# Helical Minibinder Recognition of a Bacterial Transcriptional Regulator

The target was a bacterial transcriptional regulator, possibly a single domain of the full protein.

Target sequence: MTTVFIAGSINIKNLDRKVKDRIDKVVDQKLDIVVGDADGADTSIQNHLFSKGAGQVTVYCSGASARNNVGDWPQTNVEPPFTPGTRAFFTAKDIEMAKVADYGLMVWDAKSTGTLSNVIELLNRKKKSVVFVNKEKDFKTVGDVEQLIHLVACMSDHAKRKAEEKIDLSEKINALRQTSMFA

Its site combined helix residues, strand residues and neighbouring loops into a partly nonpolar surface edged by basic side chains. The binder was a helical protein of 67 residues.

Starting binder: MRRRIMRFFDEFLSKFRDFNEDDVFLLLIFFNDDDDDDLTWDDLRAFFTIFDLDDDLFDRLREFYDA

Predicted starting complex, target first:
């Protein structure tokens, strides 16, 4: 059964109709969905899944208790070996979702490094994503490192510098290229 | 099995050349996956759904395979 990791930028509170329509198709095909417990996009995604009557949803959280579980769906508690309250502790659930999912469906503000990290983590695992770029109102496919570079081109220079500072974006792209060269 | 799927897809493309090039490119990527030995029609349907490929393309692929 195909599993879809659905996530998005924390500042996107209202999902575009095209995003809702794509999620509806995923639900109508009875695919399994994994979603995070965060405020913001995760909650907006959960609200839409709930309004659609989706039943094949699992909520992932770091630690014992989900922050948000709108549909009272099954949850998976990720117990990472990091200090609670750290970035590594909270991002552990996203890494686990990228591990269990077959594909990503991301809603991105062309700035968020958390959403970009999800796309990169899936690529490191040879998994493909569709990314809705909110300012362009369109989906982009990311199935290899060249498509990731094309996605990053949507970012302003300022957003690219912030991503370089926060997630070492150039090193992550170089690592993906090196893996591709040796394949 | 992988070689059979690739020959099937090559034969399909040689007979039906009026597809959207972006959709064809995505299918080539999908079929070139090293893990496609256990590929099912349900897997392909999920791919079409998530990546919003043309439903007519899926139906024509299925009809060609079943012929």
């Amino acid at each position: 059964m195909t599993t879809v990791f659905i996530a998005g930028s924390i500042n996107i509170k209202n999902l575009d109709r095209k995003v809702k329509d794509r999620i509806d198709k995923v639900v109508d095909q009875k695919l399994d969905i994994v979603v995070g417990d965060a405020d913001g996009a995760d909650t907006s995604i959960q609200n839409h899944l709930f309004s659609k009557g989706a039943g094949q949803v699992t909520v992932y959280c770091s630690g014992a208790s989900a922050r948000n579980n709108v549909g009272d769906w099954p949850q998976t508690n990720v117990e990472p070996p990091f200090t609670p309250g750290t970035r590594a502790f909270f991002t552990a659930k996203d890494i686990e979702m990228a591990k269990v999912a077959d594909y990503g469906l991301m809603v991105w503000d062309a700035k968020s490094t958390g959403t970009l990290s999800n796309v990169i983590e899936l690529l490191n695992r040879k998994k493909k994503s569709v990314v809705f770029v909110n300012k362009e109102k369109d989906f982009k496919t990311v199935g290899d490192v060249e498509q990731l570079i094309h996605l990053v081109a949507c970012m302003s220079d300022h957003a690219k510098r912030k991503a370089e500072e926060k997630i070492d974006l150039s090193e992550k792209i170089n690592a993906l290229r090196q893996t591709s060269m040796f394949a | 099995m992988r070689r059979r799927i690739m020959r099937f897809f090559d034969e399909f493309l040689s007979k039906f050349r009026d597809f959207n090039e972006d959709d064809v490119f995505l299918l080539l990527i999908f079929f070139n996956d090293d893990d496609d030995d256990d590929l099912t029609w349900d897997d392909l349907r999920a791919f079409f759904t998530i990546f919003d490929l043309d439903d007519d393309l899926f139906d024509r692929l299925r009809e060609f395979y079943d012929a």

The binder's helix 3 lay across the target's strand residues V4, Y103, S129, V130 and T141, reaching helix residues R22, K25 and Q29 and loop residues T2 and L31. Its helix 2 met the target's K128 and T141.

All structures and binding outcomes here were computed, not measured. A script made each mutant from the incumbent, the best binder up to that point.

## The helix 3 face

The first mutant was R45D+F51L. Binder R45 had rested against target Q29, and F51 against target Y103, K128, S129, V130 and T141. The mutant was predicted to lose affinity and was set aside. It could not be placed reliably on the target. Leucine may have covered the strand surface less fully than a ring, though the charge reversal could also have mattered.

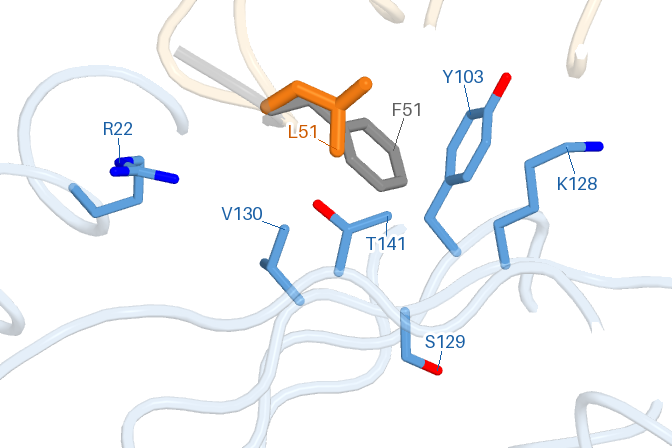
F51L, overlaid on the earlier pose near target Y103, V130 and T141, with the old side chain gray, the new one orange and target residues blue. Here and below, any dashes link polar atoms that lie close in one sampled model; the text follows the consensus of the predictions, so the two can differ.

In I50V+D66N, binder I50 had touched target V4, L31 and Y103 and made a backbone hydrogen bond to R22, while D66 had no lasting contact. Here the changes raised predicted binding, and the mutant became the incumbent. V50 kept only the R22 and Y103 contacts, N66 stayed clear, and binder T49 reached target V26. The smaller valine perhaps let the helix settle differently, although its effect was not isolated.

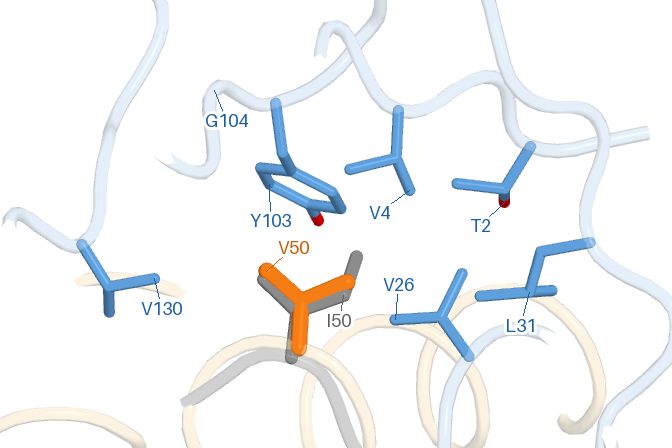
I50V among target V4, V26, L31 and Y103.

The binder was next changed by F30L+F51L+D52A. F30 had grazed target Y103, F51 had covered the strands, and D52 had formed salt bridges with target R22 and K25. What followed was a large impairment of predicted binding, and the incumbent stayed. No dependable pose emerged. Removing aromatic bulk and charge pairing together probably left too little to position the binder.

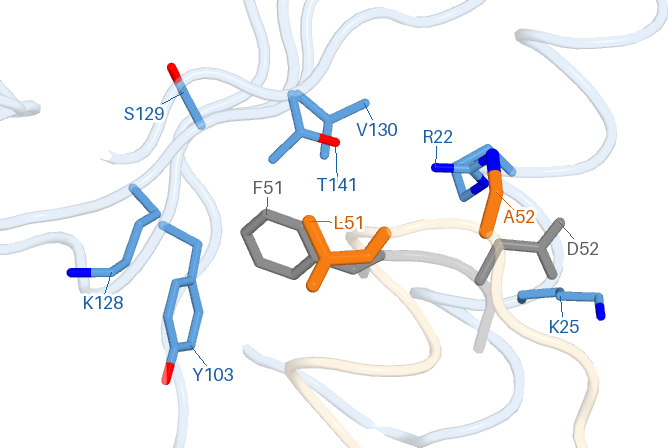
F51L and D52A beside target R22, K25, Y103 and V130.

I29S+T49V+D52G altered I29, which had leaned on target K128; T49, which had met target K25, V26 and Q29; and the salt-bridging D52. The computed change in binding was an increase, and all three were retained. V49 kept threonine's partners, S29 and G52 only brushed target K128 and R22 respectively, and binder F47 gained contact with K128. Replacing a hydroxyl with a methyl plausibly suited target V26, and the D52 salt bridges appeared dispensable in this combination.

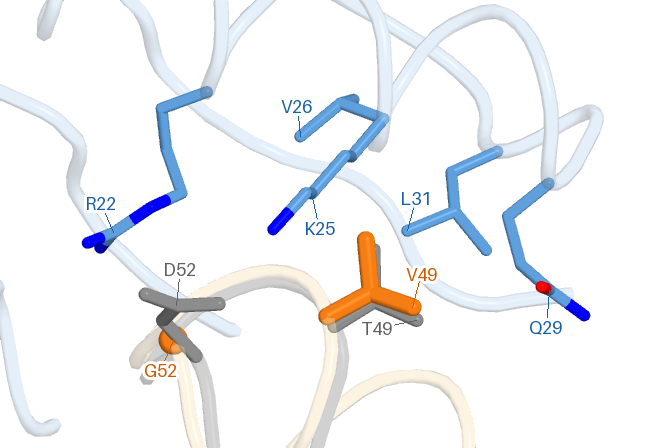
T49V and D52G facing target R22, K25, V26 and Q29.

## Around target Y103 and K128

D10E+D34R replaced two binder aspartates, in helix 1 and a loop, neither in steady contact with the target. Next to the incumbent, this mutant was predicted to bind better, and it took over. R34 hydrogen-bonded to target Y103, binder S29 did so to K128, and E10 remained uninvolved. Arginine's long reach offered a likely explanation, though E10 may have helped indirectly.

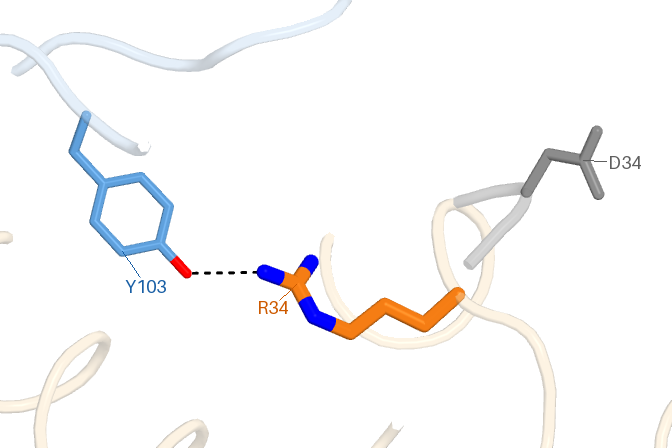
D34R near target Y103, with the old binder overlaid on the new pose.

In F30L+D43K+F51Y, F30 had skimmed target Y103 and K128, D43 had skimmed target T2, and F51 had lain on the strands. The mutant was expected to lose much affinity and was dropped. Y51 kept the ring's contacts and hydrogen-bonded to the target's S129 backbone, K43 paired with target D102 and bonded to Y103, and L30 met K128. However, the hydrogen bonds from binder S29 and R34 vanished. The new polar groups may have displaced a better arrangement.

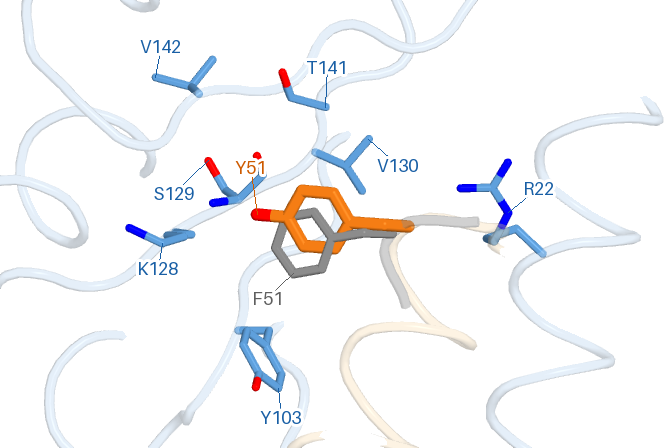
F51Y against target Y103, K128, S129, V130 and T141.

L26Y+F47T replaced L26, which had touched target K128 and T141, and F47, which had touched target Y103 and K128. Here modelled binding fell, leaving the incumbent in place. Y26 hydrogen-bonded to T141 and T47 to Y103, but both left K128, which also lost its salt bridge with binder D33. New contacts from binder S29 and F30 apparently did not compensate for the disrupted enclosure of that lysine.

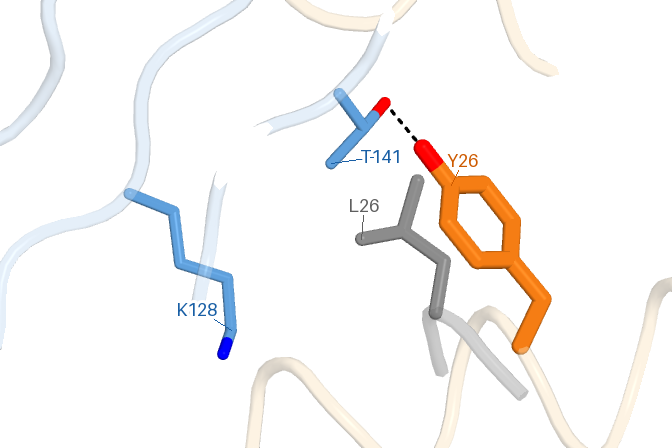
L26Y beside target K128 and T141.

The binder was then changed by R34Y+F51M, affecting the arginine bonded to target Y103 and the ring on the strands. The predicted result was impairment, and neither change was kept. Y34 found no steady partner, while M51 held target K128, S129 and V130 but released Y103 and T141. Both changes withdrew contact from Y103, a plausible cause of the decline.

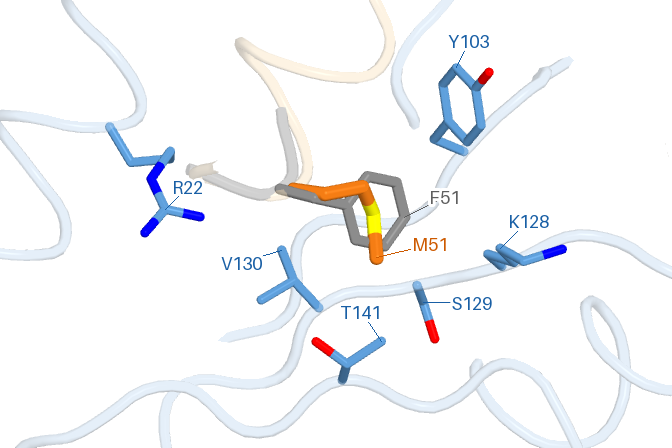
F51M near target Y103, K128, S129, V130 and T141.

## The edge at target T2 and the binder's outer surface

In D43N+A46E, D43 had lightly touched target T2, and A46 had sat against T2 and L31. Computed binding decreased, so the incumbent stood. E46 kept both neighbours and added hydrogen bonds to T2, N43 made no lasting contact, and binder S29 lost its bond to target K128. Partly burying a carboxylate beside nonpolar L31 may have cost more than the new bonds returned.

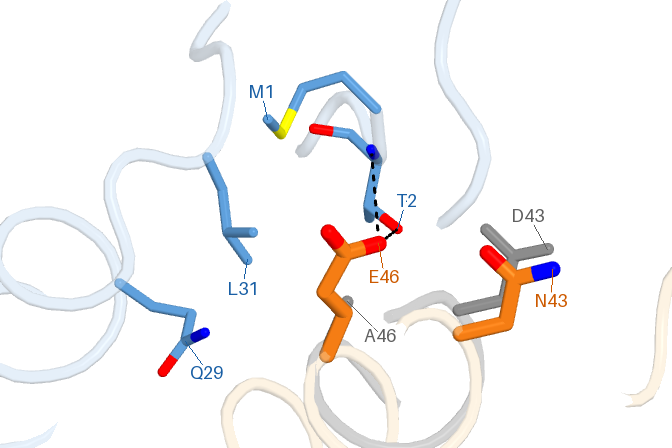
A46E and D43N near target M1, T2, Q29 and L31.

F25A+A46R+F51M changed F25, which had grazed target Q147, along with A46 beside target T2 and L31, and F51 on the strands. Against the incumbent, the mutant was predicted to bind far worse and was discarded. A25 lost contact, R46 kept alanine's neighbours, and M51 missed target Y103 and V130. Methionine again seemed an incomplete substitute for the ring, and removing F25 may also have loosened the binder's fold.

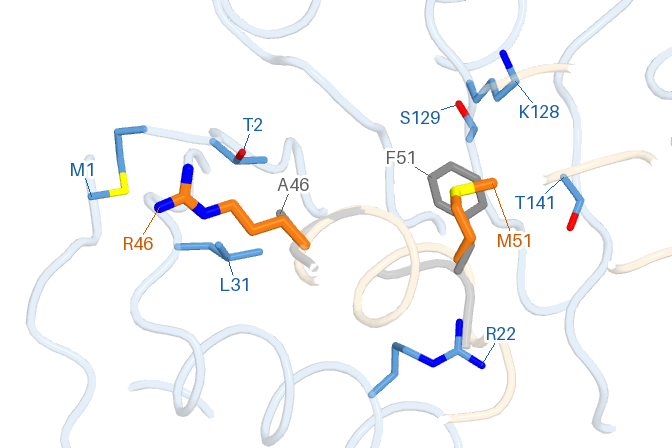
F51M and A46R with target T2, L31, K128, S129 and T141.

M1Q+E21P+D38E involved the binder's first residue, a helix 2 position and a loop position, none steadily touching the target. The mutant was predicted to gain affinity and became the incumbent. The new residues also stayed off the target, and binder S29 lost its hydrogen bond to target K128. The contacts did not explain the gain.

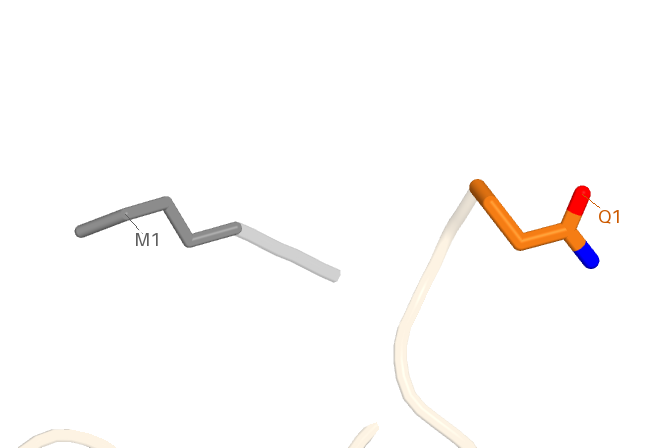
M1Q, with the old binder overlaid on the new pose and no target residue close enough to draw.

## The central patch and its flanks

V50P+F51P replaced V50, which had touched target Y103 and bonded through its backbone to R22, and the adjacent ring on the strands. Here predicted binding dropped sharply, and the mutant was rejected. No trustworthy complex was obtained. Proline lacks a backbone NH, so consecutive prolines probably distorted the end of helix 3 while also removing its aromatic surface.

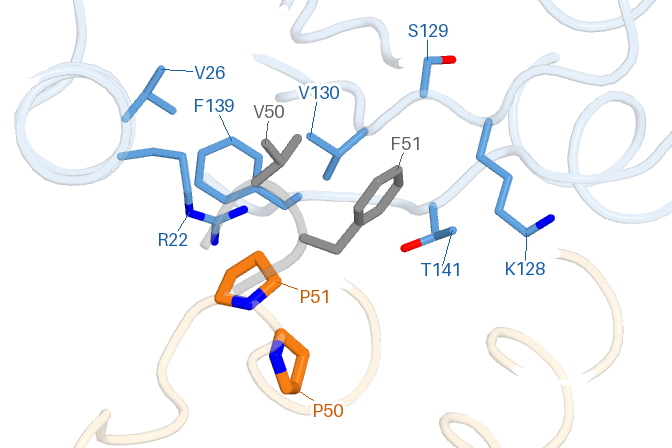
V50P and F51P, overlaid on the earlier pose near target R22, V26, V130 and T141.

The binder was changed by L26M+F30M+V50I, where L26 had rested on target T141, F30 had brushed target Y103, and V50 had met target R22 and Y103. Predicted binding was impaired, and the incumbent remained. The methionines roughly preserved those contacts, and I50 regained target V4 and L31. Binder S29 recovered its hydrogen bond, but R34 lost its own. The result fitted a preference for valine at position 50, although the flexible methionines could have been responsible.

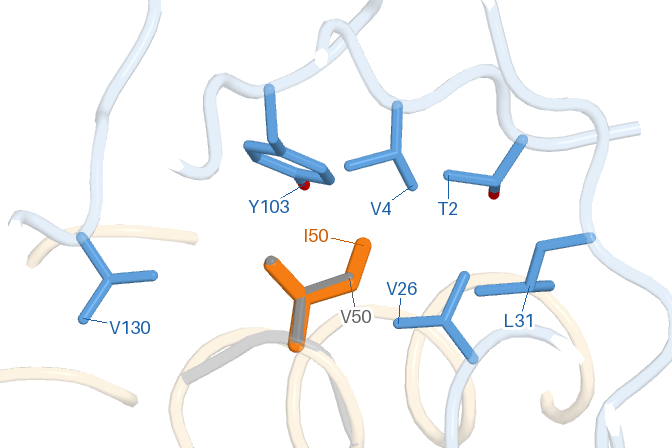
V50I among target V4, V26, L31 and Y103.

In D33S+F47L+F51E, D33 had formed a salt bridge with target K128, F47 had contacted target Y103 and K128, and F51 had spanned the strands. The computed change in binding was a large decrease, and nothing was carried forward. S33 disengaged, L47 kept only Y103, and E51 kept only target T141, with a hydrogen bond. All three abandoned K128, and a carboxylate probably suited the nonpolar patch poorly.

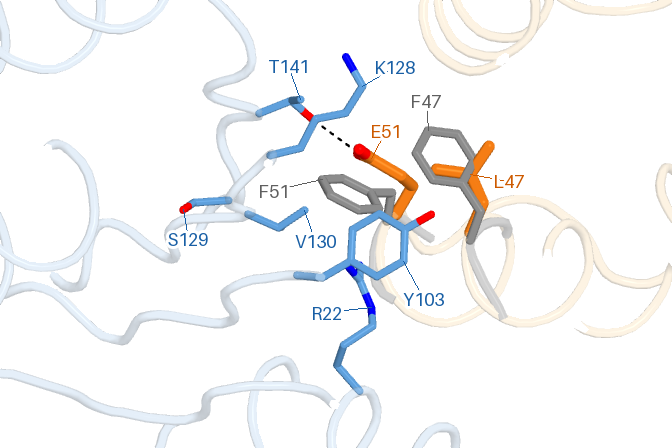
F51E and F47L near target Y103, K128, V130 and T141.

D43S+R45Y+A46L altered D43, marginally touching target T2; R45, against target Q29; and A46, against T2 and L31. Compared with the incumbent, the mutant was expected to bind much worse and was not adopted. S43 lost contact, Y45 stayed on Q29, and L46 shifted from T2 to Q29 while keeping L31. Binder V49 left target V26, suggesting that added bulk had nudged helix 3 away.

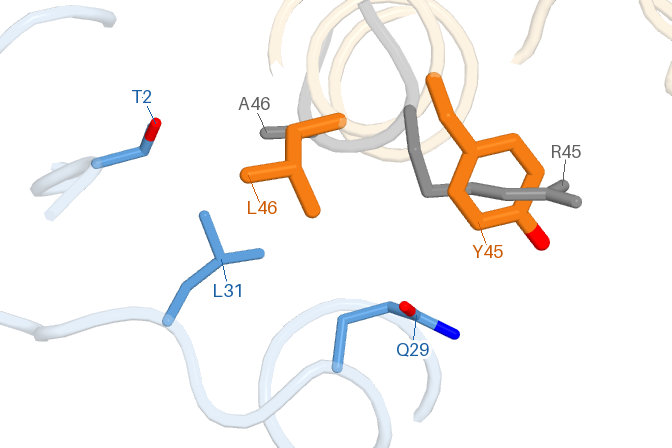
A46L and R45Y beside target T2, Q29 and L31.

## What the target wanted

The best design was the M1Q+E21P+D38E mutant, which also carried D10E, I29S, D34R, T49V, I50V, D52G and D66N. It was predicted to bind far better than the start, with a confidently modelled interface.

Final binder: QRRRIMRFFEEFLSKFRDFNPDDVFLLLSFFNDRDDDELTWDDLRAFFVVFGLDDDLFDRLREFYNA

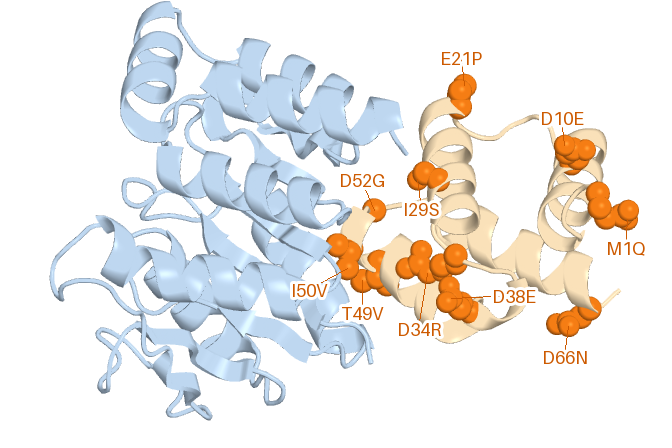
The final complex, with the target pale blue, the binder pale orange and side chains that differ from the start as orange spheres.

Because changes always came in groups, each positional preference remained an inference. The predictions favored phenylalanine at binder position 51, spanning the target's strands, and at 47, against target Y103 and K128. Every mutant replacing either fared worse. Compact nonpolar residues suited the adjoining positions: alanine at 46 by target T2 and L31, valine at 49 by V26, and valine at 50 by Y103. Around them, the favored binder placed L26 on target T141, D33 against K128, R34 toward Y103 and R45 along Q29.

The predictions disfavored bulk or charge at position 46, prolines at the end of helix 3, and polar substitutions that bought hydrogen bonds while disturbing the fit around the target's Y103 and K128.